# Shaping a minibinder for a lytic transglycosylase

A surface of exposed aromatic and aliphatic side chains poses a problem of fit: a binder must cover it closely without crowding it or stranding a charge away from water. Such a site, formed mainly by helices, lay on this target, a catalytic lytic transglycosylase from an unclassified Polaromonas.

Target sequence, possibly a single domain: MATDLAQPFSTPSEQCIVPASTYHTVNPYVLRSILTVESGLKSSAIGKNRNGSVDIGIGQINSIHLKELSQFGIGPTHLQDACIGTYVAAWHLKKAIAERGNTWEGVASYHSRTPYFNKRYQALIVNEMIRSGAMQGQLLPVPPLNPLDLGASGSRGGLKAAAAGDSQGSSVIIFDTRQ

Starting minibinder, 73 residues: MKKKIYIFILYNKKGKLVKIIPARSESEGKKKVKDFKESVKNKKDIFVDQVIIDEEQAEIFIKLLKFFQKLLK

This is the structural model for those sequences.
């Protein structure tokens, strides 16, 4: 049965993905893919950014958002709870989609609105959707994290190969919220 | 061992939060959900999710859910 193979929300760290997605009207497979790319589904994850802010928890919620959340008593340790972190991540994803559109660009603005990093994140999320079986297709090439390394592949062959790999038959991948 | 609380989250068909029901067990929570649904006119329009959270996080979690509803207006 296909349902037996499609039980992606079975671990304790994943228990709140479906409820949070329902609550914020976002696609649960997209949300799971974001949480996987951000933290590997690890609620204790902490990332440091160059500007001194930190990314906290399963959704790697930036500490700048704590200003809003702290008025309700929500601090950094709460964001390390897998369920609280998942609900905040779903809220952040919903805001990204509402502001930038129900598109892969809108989804990827969860991470960045800078075009290079946005397109890189789109590939990371689509690839995670494919790896998890939520989407069919071949894995997309992922641009390097450092844009200067893309320049290192600026030879004619590398450039053309990257451009060909980004094309998906001229159609934009429009993700379906299903909720 | 940390004590767990079941949180049942009830929405209407428009996605608006209708009720939050905490319970110490799944069976207790399901009974309270049933009683609530029987007290409303459009019980078929009520969707229910449940989560299990550490007891010490339950109050903060409930406040967070209510906060999100205010922001999503």
């Amino acid at each position: 049965m296909a349902t037996d193979l499609a039980q992606p929300f079975s671990t304790p760290s994943e228990q709140c993905i479906v409820p949070a997605s329902t609550y914020h009207t976002v696609n649960p497979y997209v949300l799971r893919s974001i949480l996987t790319v951000e933290s590997g589904l690890k609620s204790s994850a902490i990332g440091k950014n160059r500007n001194g802010s930190v990314d906290i928890g399963i959704g790697q919620i930036n500490s700048i958002h704590l200003k809003e959340l702290s008025q309700f008593g929500i601090g950094p340790t709460h964001l390390q709870d897998a369920c609280i972190g998942t609900y905040v991540a779903a809220w952040h994803l919903k805001k990204a989609i509402a502001e930038r559109g129900n598109t892969w660009e809108g989804v990827a603005s969860y991470h960045s609105r800078t075009p290079y990093f946005n397109k890189r994140y789109q590939a990371l999320i689509v690839n995670e959707m494919i790896r998890s079986g939520a989407m069919q297709g071949q894995l997309l090439p992922v641009p390097p994290l450092n844009p200067l390394d893309l320049g290192a592949s600026g030879s004619r062959g590398g450039l053309k190969a990257a451009a060909a790999g980004d094309s998906q038959g001229s159609s934009v991948i429009i993700f379906d919220t299903r909720q | 061992m940390k004590k767990k609380i079941y949180i049942f989250i009830l929405y209407n068909k428009k996605g608006k939060l209708v009720k939050i029901i905490p319970a110490r067990s799944e069976s207790e929570g399901k009974k309270k959900v049933k009683d609530f649904k029987e007290s409303v006119k459009n019980k078929k329009d009520i969707f229910v999710d449940q989560v299990i959270i550490d007891e010490e996080q339950a109050e903060i979690f409930i406040k967070l859910l209510k906060f999100f509803q205010k922001l999503l207006k």

All structures were computed, and each change was judged by its predicted interface rather than by experiment. Every trial altered the template, meaning the best design so far. Residues belong to the binder unless labelled as the target's.

## 1. F61K and L64F

In the second helix, F61 touched target C83, I84 and Y87, and L64 touched target I74 and V88. The variant was a far poorer predicted binder and could not be placed reliably. Burying lysine's charge was a plausible cause, though the larger phenylalanine may also have interfered.

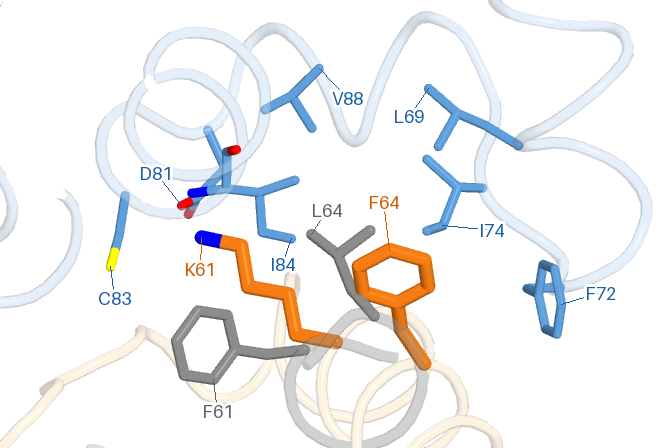
F61K and L64F overlaid on the template's pose near target I74, C83, I84 and V88, with old side chains gray, new ones orange and target residues blue. Each close-up shows one of several predicted models, with close polar atoms joined by dashes; the text counts only contacts that most of the models share.

## 2. I53W and Q57I

I53, in the third strand, and Q57, in the second helix, both rested on target I84. The modelled interface deteriorated sharply. W53 reached target C16, C83 and Y87, and I57 met target D81 and I84, but I52 lost its backbone hydrogen bond to target Q15. Tryptophan's bulk may have displaced the strand.

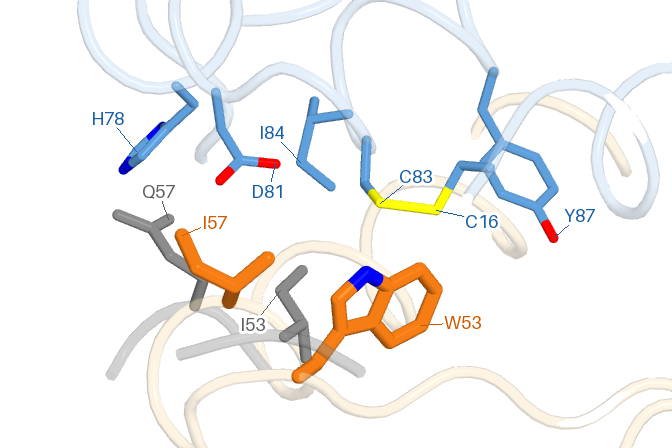
I53W and Q57I beside target C16, D81, C83, I84 and Y87.

## 3. D49V and F67L

D49, in the third strand, lay against target P19, and F67, in the second helix, against target F72. The pair scored below the template. Both replacements kept those partners, while I60 left target G73, a small shift that did not clearly explain the result.

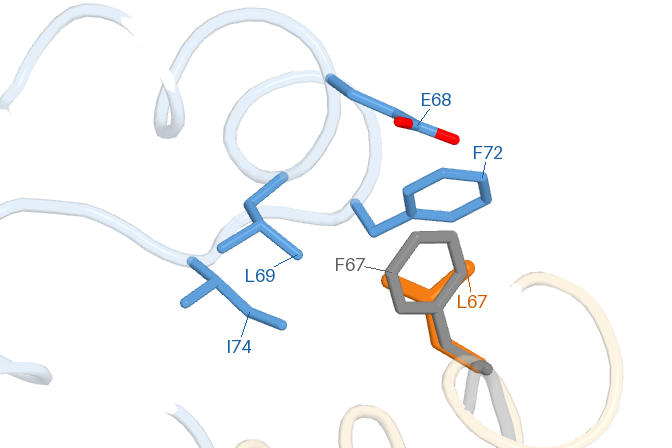
F67L near target E68, L69, F72 and I74.

## 4. G15Y and Q50E

Loop residue G15 had no stable partner, and Q50, in the third strand, only grazed target P19. These changes were predicted to improve binding, and both entered the template. Y15 lay on target T22, while E50 made no lasting contact. The tyrosine probably extended the covered surface, although neither change was tested alone.

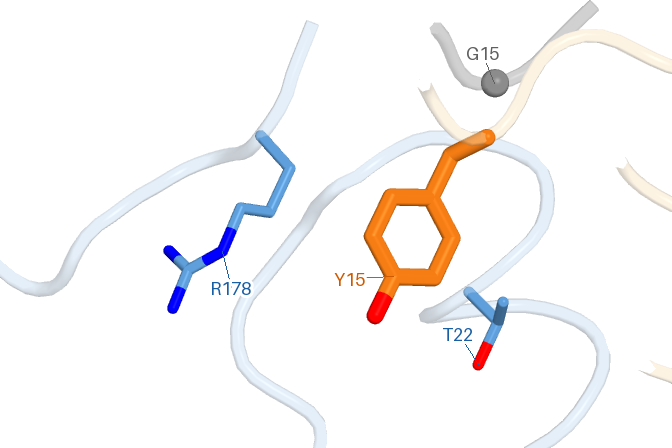
G15Y with target T22 and R178.

## 5. D49S and I60K

D49 touched target P19, while I60, in the second helix, sat among target G73, I74 and H78. The combination was predicted to be strongly deleterious. S49 kept its partner, but K60 retained only target H78, and L64 lost target I74. Lysine probably suited this largely nonpolar patch poorly.

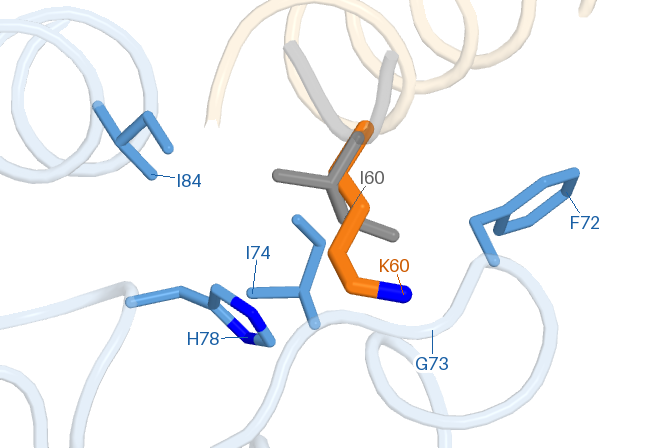
I60K near target G73, I74 and H78.

## 6. Y11Q and F68W

Y11, in the first strand, touched target T22 and Y23. F68, in the second helix, nestled among target Y23, H24, Y87, V88 and W91. The variant was a better predicted binder and became the template. W68 kept the same partners, perhaps filling this aromatic hollow more fully. Q11 touched target Y23 and hydrogen-bonded to target R178, and Y15 bonded to target D176, so either change could have contributed.

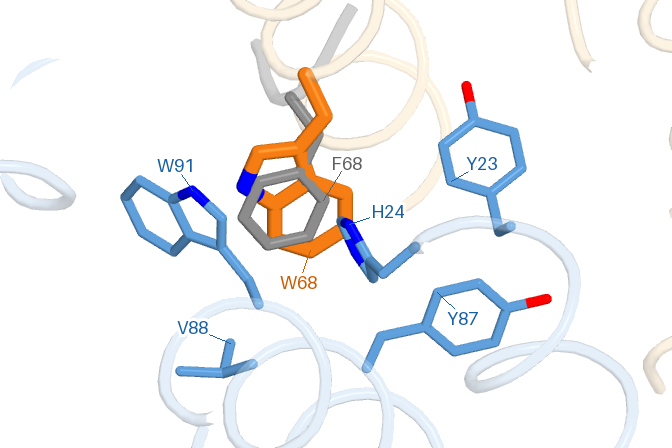
F68W among target Y23, H24, Y87, V88 and W91.

## 7. K13I and F47H

Loop residue K13 had no regular partner, while F47, in the third strand, leaned on target R178. The changes were predicted to be neutral and were not kept. I13 remained free, H47 met target T22, and the hydrogen bonds from Q11 and Y15 to target R178 and D176 disappeared, suggesting that they mattered little.

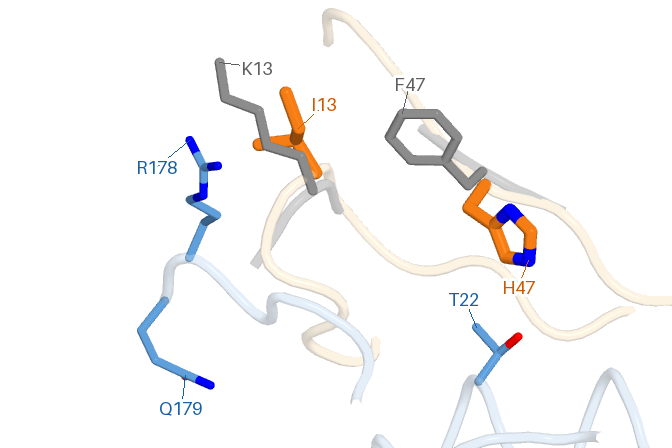
F47H and K13I with target T22, R178 and Q179.

## 8. I52L and Q69F

The backbone of I52 hydrogen-bonded to target Q15, and Q69, just beyond the second helix, brushed target Y23. This variant scored far below the template. No dependable binding arrangement emerged, so contacts could not reveal which change was responsible.

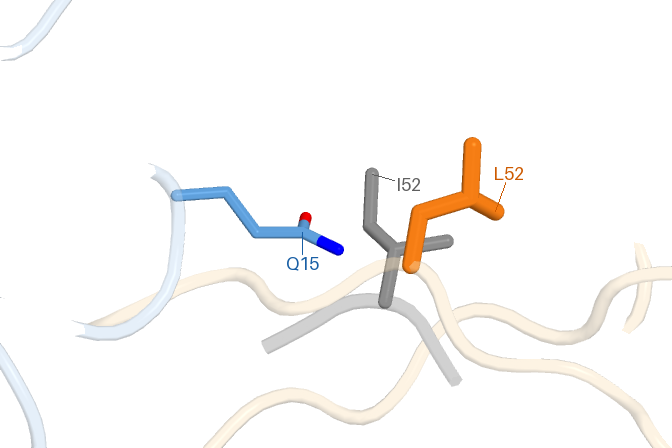
I52L beside target Q15.

## 9. F47W and V51F

Along the third strand, F47 touched target R178, and V51 fitted against target C16, P19, C83 and Y87. Enlarging both was predicted to impair binding severely. They kept their partners and F51 added target Q15, but I53 lost target I84, and F67 and L71 lost target W91. The extra bulk may have tilted the binder.

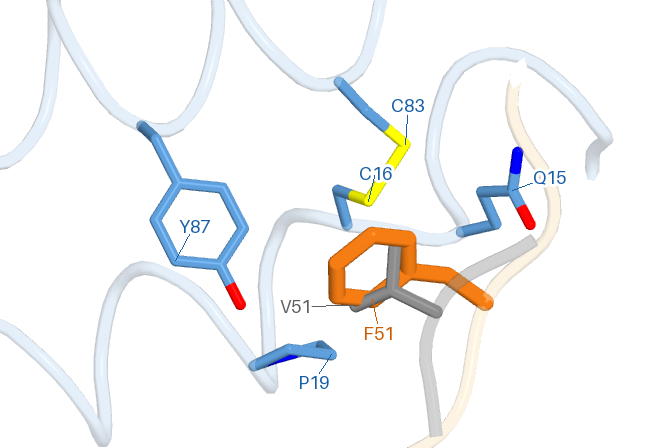
V51F among target Q15, C16, P19, C83 and Y87.

## 10. K13R and L65K

K13 made no consistent contact, whereas L65, in the second helix, covered target Y23 and Y87 and formed a backbone hydrogen bond to the former. The result was a much poorer predicted binder, with no trustworthy placement. Exchanging a central leucine for a charge seemed the likelier cause.

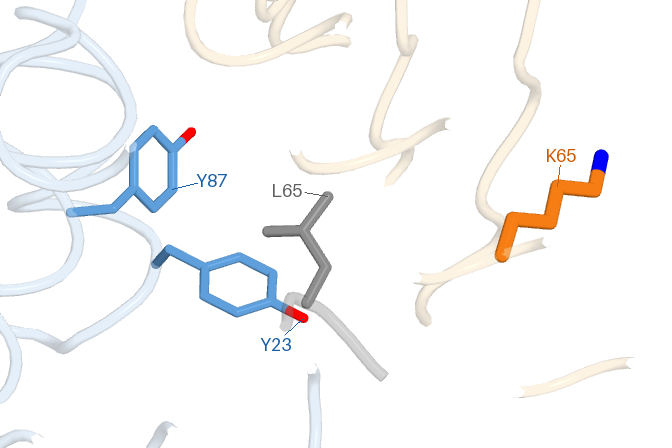
L65K overlaid on the template's pose beside target Y23 and Y87.

## 11. D49N and I52V

D49 touched target P19 and formed a salt bridge with target R178, while I52 bonded to target Q15. The variant scored about level with the template, which stayed. N49 kept the packing without the salt bridge, suggesting that the charge was dispensable. V52, branched like isoleucine and similarly suited to strands, preserved the backbone bond.

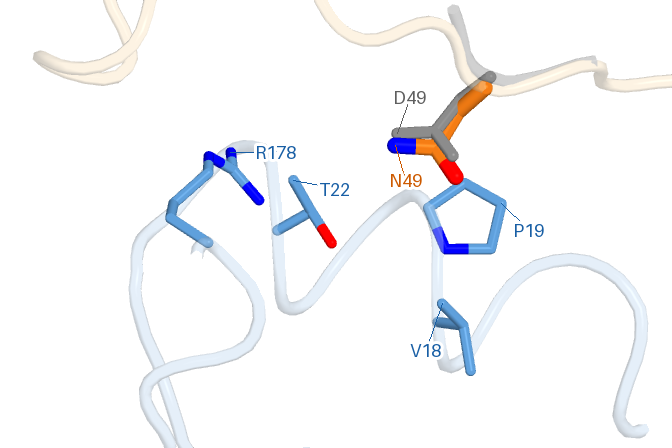
D49N near target V18, P19, T22 and R178.

## 12. Q57L and F67S

Q57 touched target I84, and F67 touched target F72 and W91. The modelled interface improved, and both changes were carried forward. L57 met target D81 and I84, while S67 stayed against target F72, now joined by L64 and W68. Leucine may have matched its nonpolar neighbour better, and serine may have let the helix settle closer.

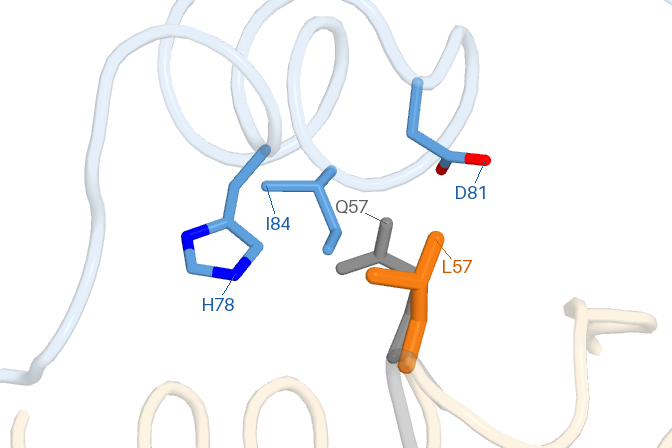
Q57L beside target H78, D81 and I84.

## 13. K43P and Q69A

Loop residue K43 lacked a partner, and Q69 rested on target Y23. Predicted binding was essentially unchanged, so the template stood. P43 stayed free and A69 only skimmed the tyrosine. K13 gained contacts with target T22 and Y23, perhaps offsetting those that Y15 lost.

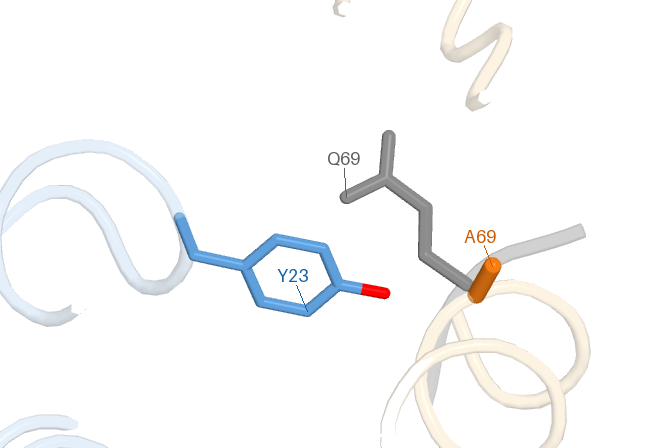
Q69A beside target Y23.

## 14. K63N and L72D

Neither K63, in the second helix, nor L72, in the tail, consistently touched the target. The pair was predicted to be neutral and was set aside. The replacements also stayed outside the interface, which probably explained the tolerance.

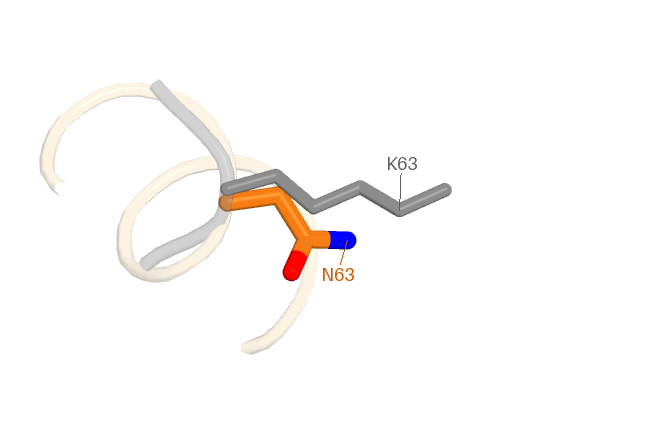
K63N, with no target residue close enough to draw.

## 15. K4L and E59Q

K4, in the first strand, and E59, in the second helix, had no lasting target contacts. The variant scored far below the template. Neither replacement gained a partner, yet Y15 lost its packing against target T22, T25 and R178. An indirect effect on the fold was possible, but the cause remained unclear.

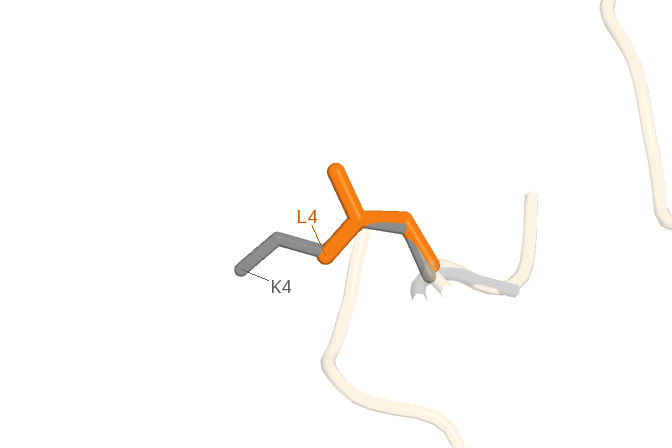
K4L, with no target residue within drawing range.

## 16. N42H and W68M

Loop residue N42 was unengaged, while W68 touched target Y23, H24, F72, Y87, V88 and W91. The changes were predicted to be deleterious. H42 remained free, and M68 lost target Y23, F72 and Y87. A narrow, flexible methionine probably could not span the hollow as a broad ring did.

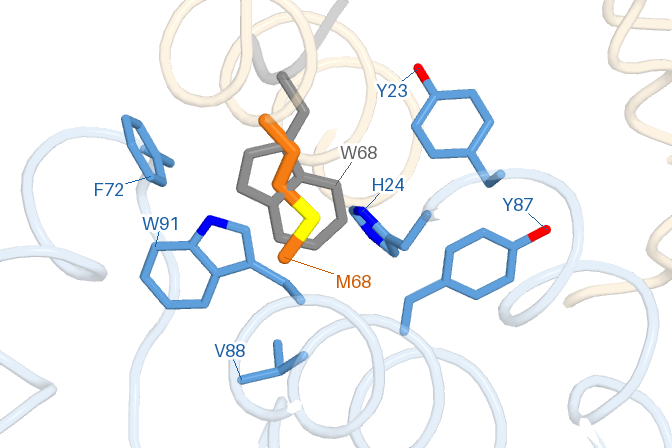
W68M among target Y23, H24, F72, Y87, V88 and W91.

## 17. S25T and D49S

Loop residue S25 had no stable partner, and D49 still engaged target P19 and R178. The modelled interface neither improved nor deteriorated appreciably, and the template was retained. T25 stayed free, while S49 kept target P19 but lost the salt bridge. Tolerance of serine here pointed to I60K as the likelier problem in trial 5.

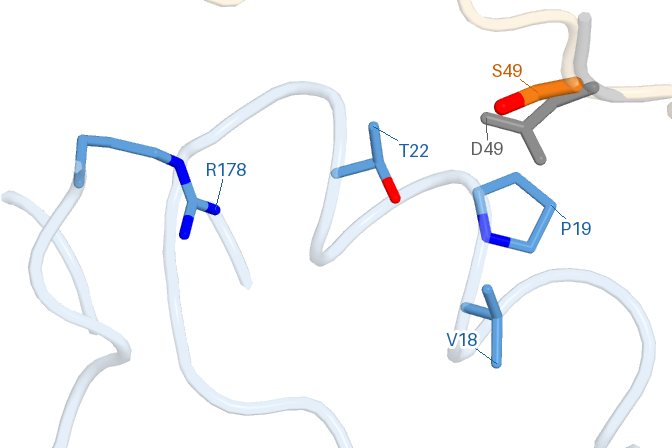
D49S near target V18, P19, T22 and R178.

## What this target wants

The best design came from trial 12. It carried Y11Q, G15Y, Q50E, Q57L, F67S and F68W, and was a far better predicted binder than the start, with a confidently modelled interface.

Final sequence: MKKKIYIFILQNKKYKLVKIIPARSESEGKKKVKDFKESVKNKKDIFVDEVIIDEELAEIFIKLLKSWQKLLK

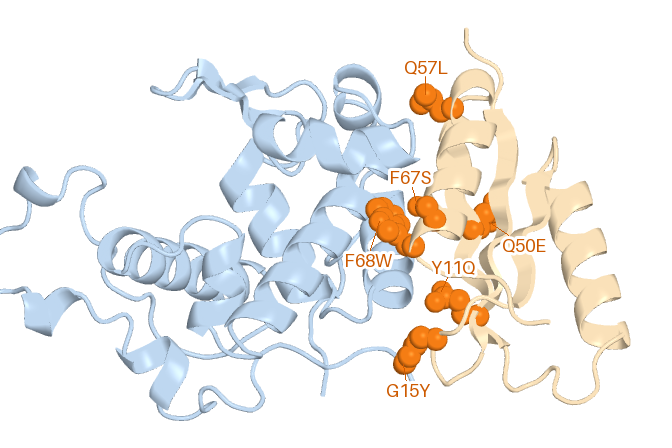
The final complex, with the target pale blue, the binder pale orange and changed side chains as orange spheres.

The predictions favored a nonpolar helix face of L57, I60, F61, L64 and L65, ending in a broad aromatic residue, W68, in the hollow lined by target Y23, Y87 and W91. Alongside it, they favored a strand with compact hydrophobic residues at 51 and 53, and isoleucine or valine at 52, whose backbone bonded to target Q15. At the rim, the best design had tyrosine at 15 and a small serine at 67, while the salt bridge from D49 appeared optional.

The predictions disfavored variants with lysine at 60, 61 or 65, bulky rings at 51 or 53, or methionine at 68, and even changes outside the interface were not always harmless. Because changes came in pairs, each single-position preference remained an inference.